Reshaping a minibinder against a Vibrio nucleoside monophosphate kinase

The target is a nucleoside monophosphate kinase from Vibrio: MKMIIIGPPGSGKGTQAQVIEHTLGITQISTGDLLRAECQQPTPQAKAIKETIAKGKLIDDDIVLSLLAKRLAQPDCQSGYLLDGFPRTVEQAQALHQAGINIDTIVVLNVPDACIIERLSGRRIHPASGRSYHLVYNPPQRSGVDDVTGEPLQQRIDDNPDTVVKRLAVYQHITSQVLSYYQQSVFSQQTKLIQIEVQDWMLKEDVSALIFEQLSPASETSLPA

The starting binder is: SEEEKEERAKDLLILEVRFILGEIDSEEFIAKYKEKLSEVAEDYGLSEDELEDKMYEFLLKQDYSSAFSLDELADRFVEFLQ

Every structure and binding effect described here is a computed prediction, not a measurement.

How does the I20E/L60T/F68D candidate compare with the starting binder in predicted affinity? It falls far short. Originally, the binder's Ile20 rests against the target's Arg167, Val170 and Tyr171, and its Leu60 against Ala169 and Val170, while Phe68 only grazes the target's Glu91. The candidate has no reliable pose, so its contacts cannot be read. Polar groups may suit this greasy patch poorly, and Asp68 could repel Glu91.

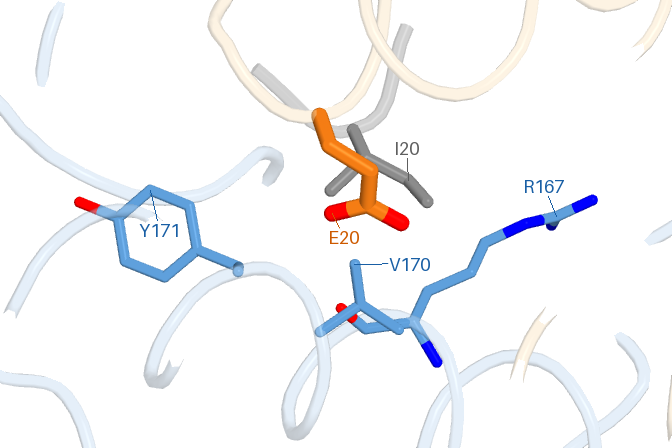
I20E beside the target's Arg167, Val170 and Tyr171, with the old side chain gray, the new one orange and target residues blue. Dashes in these pictures mark polar contacts in a single prediction; the text counts only contacts that most of the models share.

What is the expected affinity change for I20Y/F29T/Y56R? A large decrease. In the binder's first helix, Tyr20 misses the target's Tyr171. In the second, Thr29 loses the contacts Phe29 made with the target's Asp158 and Arg167. In the third, Arg56 gives up a hydrogen bond to Arg167 and brings positive charge near the target's Lys166, a likely source of repulsion.

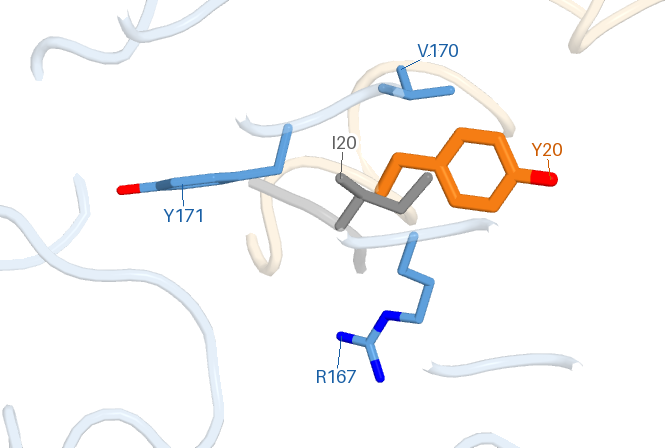
I20Y with the target's Arg167, Val170 and Tyr171.

If we introduce E23Q/I30N, should we expect the binder to improve? Yes, and this becomes the best design so far. In a binder loop, Gln23 keeps the old contact with the target's Arg88 and adds hydrogen bonds to Gln92 and the Gly85 backbone. The binder's Asn30 hydrogen-bonds to the target's Asp158, where isoleucine merely leaned. Both new amides can donate hydrogen bonds, which probably suits these polar surroundings.

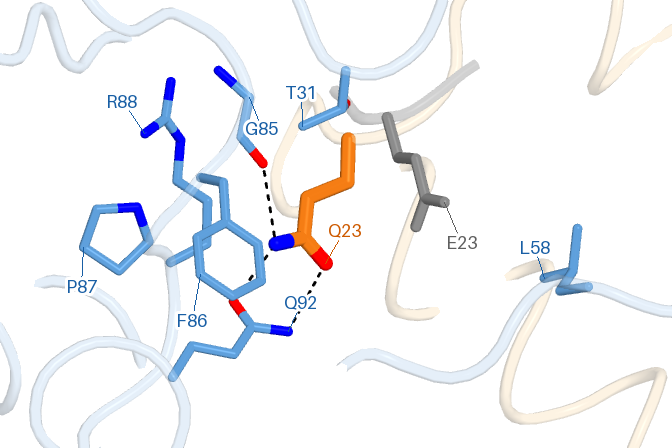
E23Q among the target's Gly85, Arg88 and Gln92.

What does L15F/R18K/K32H do to predicted affinity? It raises it, and these replacements are carried forward too. The binder's larger Phe15 settles against the target's Leu58, which leucine hardly reached. Lys18 keeps arginine's salt bridge to the target's Asp61, trading contact with Leu58 for a hydrogen bond to the Ile59 backbone. His32 extends the binder's contact from Gly56 to Lys55. A closer fit along this target loop may outweigh the salt bridges lost at its Lys57.

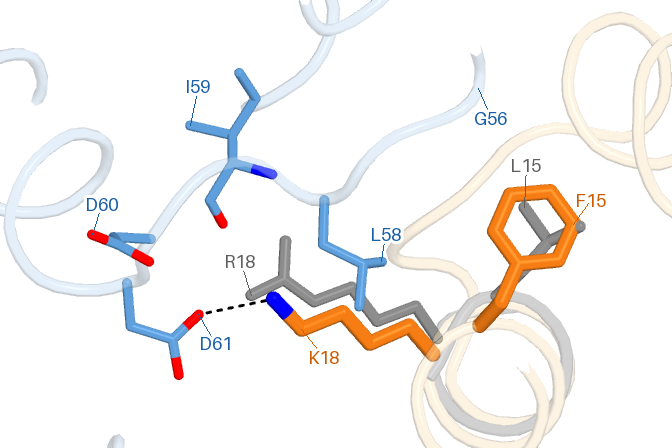
R18K and L15F near the target's Leu58, Ile59 and Asp61.

Could D11M/Y64R cost the binder some of its predicted grip? Yes, the grip loosens. The binder's Met11 gains contact with the target's Leu58, but Phe15 loses it. In the loop after the binder's third helix, Tyr64 lay against the target's His173 and Ile174, whereas Arg64 meets only His173. A charged chain may be a poor substitute for the ring.

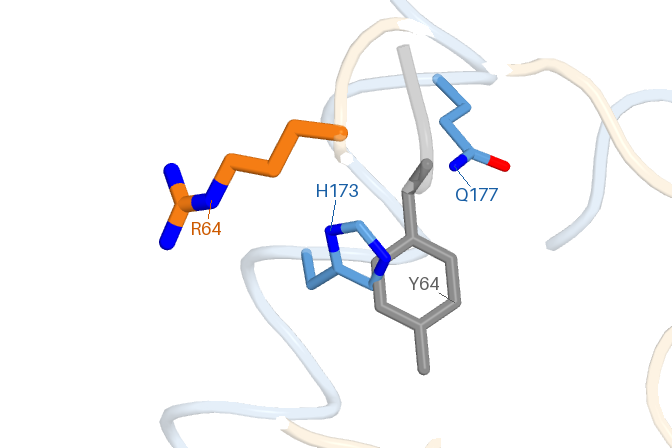
Y64R near the target's His173 and Gln177, with the old binder laid onto the new pose.

How does I20A/H32T/F68R compare with the best design so far in predicted affinity? It matches it closely and is not adopted. The binder's Ala20 retains only the target's Arg167, Thr32 retains only Gly56, and Arg68 loses phenylalanine's contact with Ile174. The binder's Leu21 now reaches the target's Tyr171, perhaps compensating. Position 20 seems to accept shrinking more readily than charge or bulk.

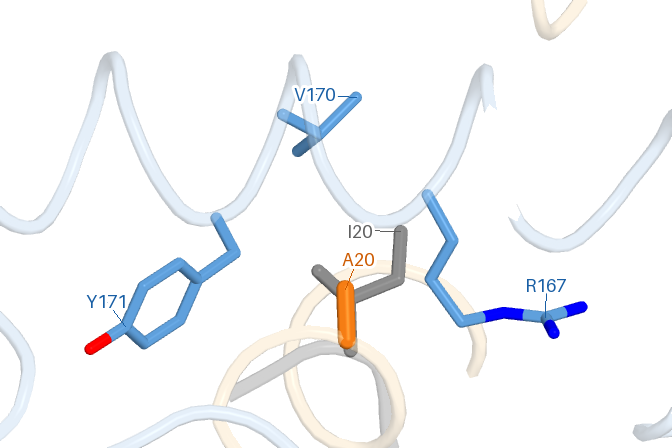
I20A facing the target's Arg167, Val170 and Tyr171.

What is the expected affinity change for D11W/L21Y/S69G? A large decrease. The binder's Trp11 gains the target's Gly56 and Leu58, Tyr21 adds Thr89 to leucine's contacts with Arg88 and Ile174, and Gly69 forms a backbone hydrogen bond to Glu91. However, the binder's Gln23 slips off Arg88, and its His32 off Lys55 and Gly56. The bulky newcomers may displace useful neighbors.

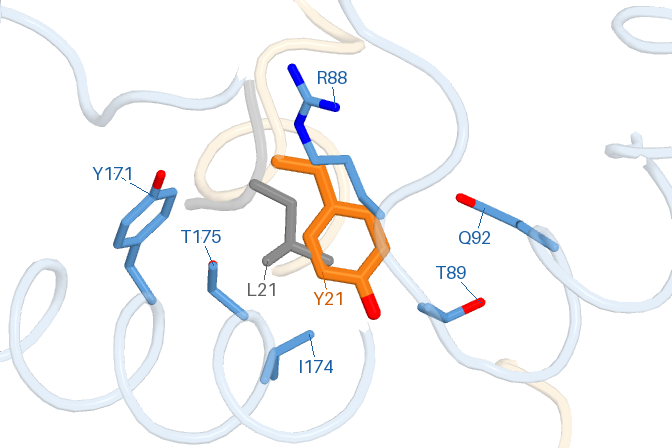
L21Y beside the target's Arg88, Thr89 and Ile174.

If we introduce I14M/S26D/F68L, should we expect the binder to improve? Yes, and it becomes the best design so far. In the binder's second helix, Asp26 exchanges serine's hydrogen bonds to the target's Arg156 and Asp158 for a salt bridge with Arg123, while staying against Arg156. Met14 largely withdraws from the target's Leu58, which the binder's Lys18 and Ile24 now cover, and Leu68 leaves the target's Ile174. An acid plausibly suits the arginines, though its contribution is not isolated.

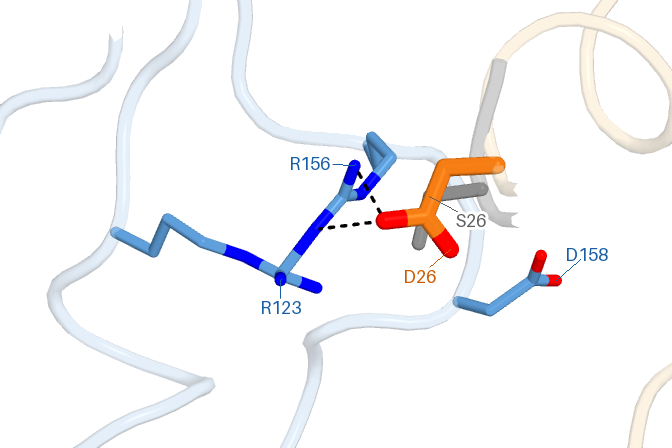
S26D with the target's Arg123, Arg156 and Asp158.

What does L21R/N30L do to predicted affinity? It lowers it sharply. The binder's Arg21 gains the target's Thr89 and a backbone hydrogen bond to Arg88, but abandons the hydrophobic Ile174. Leu30 keeps asparagine's contact with the target's Arg156 and adds Ile125. Positive charge beside Arg88 and a greasy side chain beside Arg156 may both be unwelcome.

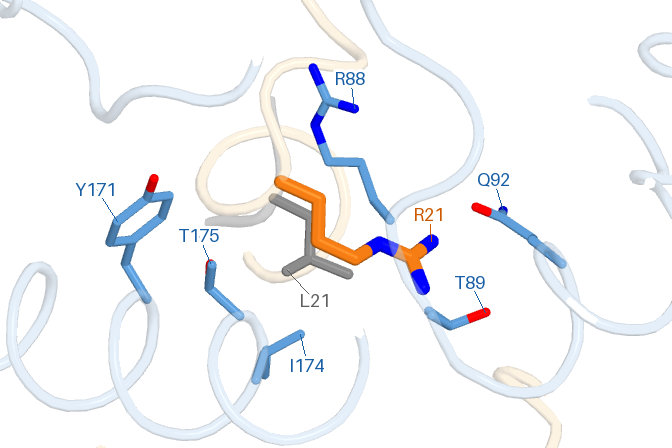
L21R near the target's Arg88, Thr89 and Ile174.

Could H32K/Y64F/L68F cost the binder some of its predicted grip? Yes, a great deal. The binder's His32 now hydrogen-bonds to the target backbone at Ile53, Ala54 and Gly56, and Lys32 keeps only the Ile53 bond. Phe64 preserves tyrosine's contacts, and Phe68 reaches the target's Thr89. The lost bonds may matter, but threonine at 32 was tolerated earlier, so the contacts do not fully explain the drop.

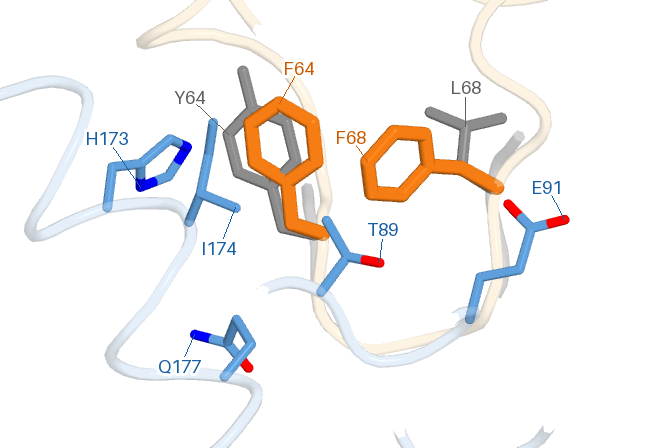
Y64F and L68F with the target's Thr89, His173, Ile174 and Gln177.

How does Q23E/E28D/L60E compare with the best design so far in predicted affinity? It falls far short. The binder's Glu23 loses the hydrogen bond to the target's Gly85 backbone and sits near the like-charged Asp61. The shorter Asp28 no longer reaches the target's Ile53, and Glu60 forfeits leucine's hold on Ala169, Val170 and His173. This fits a preference for a neutral amide at 23 and a hydrophobic side chain at 60.

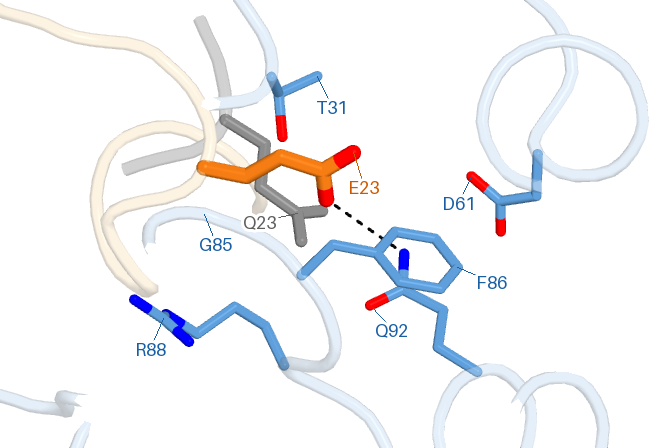
Q23E among the target's Asp61, Gly85, Arg88 and Gln92.

What is the expected affinity change for N30F/Y64H/S65M? A decrease. The binder's Phe30 adds contact with the target's Asp158, and Met65 engages Gln177, which serine only brushed. His64, however, loses tyrosine's contacts with the target's His173 and Ile174 and scarcely reaches Gln177. The gains apparently fail to make up for uncovering this stretch of helix.

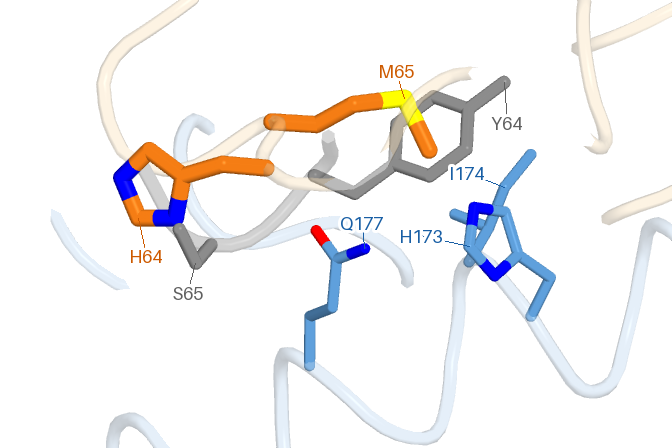
Y64H and S65M beside the target's His173, Ile174 and Gln177.

If we introduce L21M/E28V/K34R, should we expect the binder to improve? No, expect no meaningful change, so the best design so far stays. The binder's Met21 keeps the target's Arg88 and Ile174 and adds Tyr171, as a flexible leucine substitute might. Val28 only skims the target's Ile53, while Arg34 newly reaches Ile157. Lost backbone hydrogen bonds to the target's His173 may offset the gains.

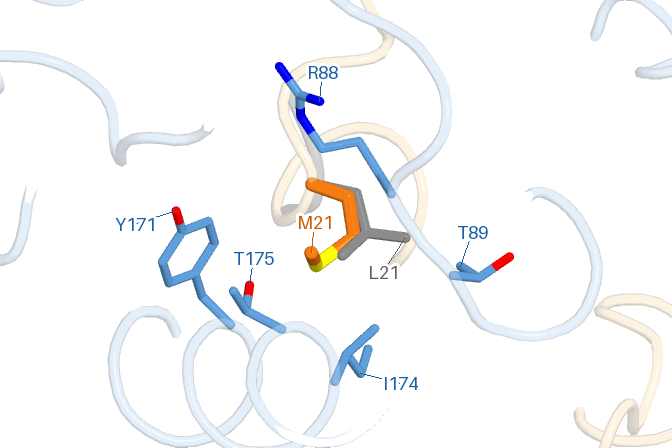
L21M with the target's Arg88, Tyr171 and Ile174.

What does D25A/E28P do to predicted affinity? Nothing meaningful, and it is not carried forward. The binder's Ala25 drops aspartate's salt bridge to the target's Arg36, while Pro28 keeps the contact with Ile53. The binder's Asp26 also loses its bridge to Arg123. Neither bridge looks essential, which cautions against crediting the earlier gain to Asp26 alone.

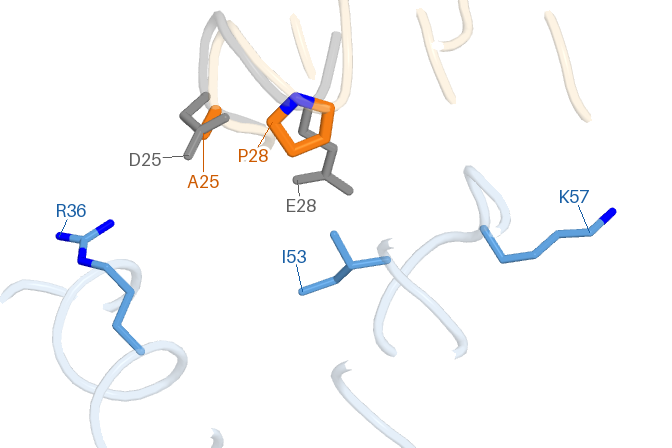
E28P and D25A near the target's Arg36 and Ile53.

Could L21V/Y56M/Q62D cost the binder some of its predicted grip? Yes, it weakens. The binder's Val21 still meets the target's Arg88 and Ile174, Met56 still meets Lys166 and Arg167, and Asp62 keeps the backbone hydrogen bond to His173. Yet the binder's Leu60 loses its own bond to His173, and Tyr64 pulls away from that residue. The smaller side chains may seat the binder less well.

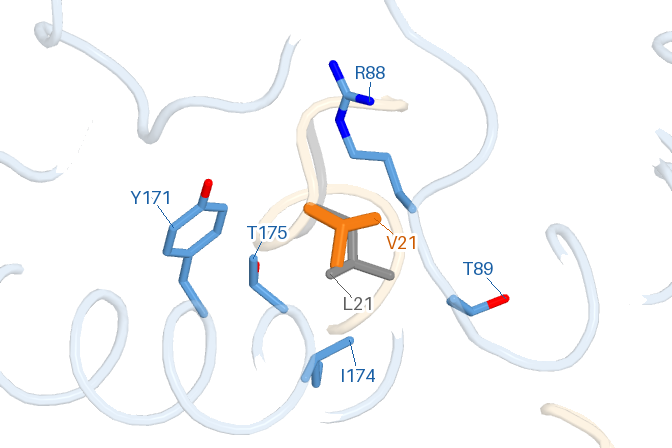
L21V beside the target's Arg88 and Ile174.

The best design overall combines E23Q/I30N, L15F/R18K/K32H and I14M/S26D/F68L. It is predicted to bind far better than the starting binder, with a confidently modelled interface: SEEEKEERAKDLLMFEVKFILGQIDDEEFNAHYKEKLSEVAEDYGLSEDELEDKMYEFLLKQDYSSALSLDELADRFVEFLQ

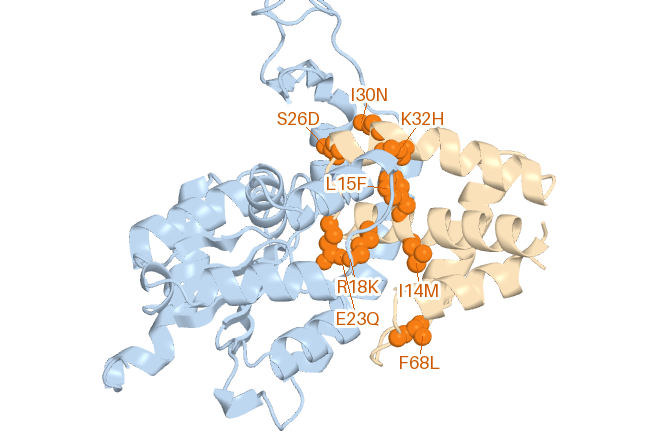
The final complex, with the target pale blue, the binder pale orange and side chains that differ from the start as orange spheres.

Because replacements came in groups, the preferences at single positions are inferences. Along the target's helix from Lys166 to Gln177, the predictions favor hydrophobic and aromatic cover from the binder's Ile20, Phe29, Tyr56, Leu60 and Tyr64, with Glu16 and Asp53 pairing with the target's Arg167 and Lys166. Between the target's Arg88 and Ile174, they favor leucine or methionine at binder position 21.

Elsewhere they favor well-placed polar groups: the binder's Gln23 by the target's Gly85 and Gln92, Asp26 and Asn30 near Arg156, Lys18 opposite Asp61, and His32 along the backbone from Ile53 to Gly56, where Phe15 also makes contact. Binder positions 25 and 28 appear more forgiving. The predictions disfavor charge or a bulky ring at 20 and 21, an acid at 23, large hydrophobic residues at 30, positive charge at 56, polar residues at 60, and replacing Tyr64.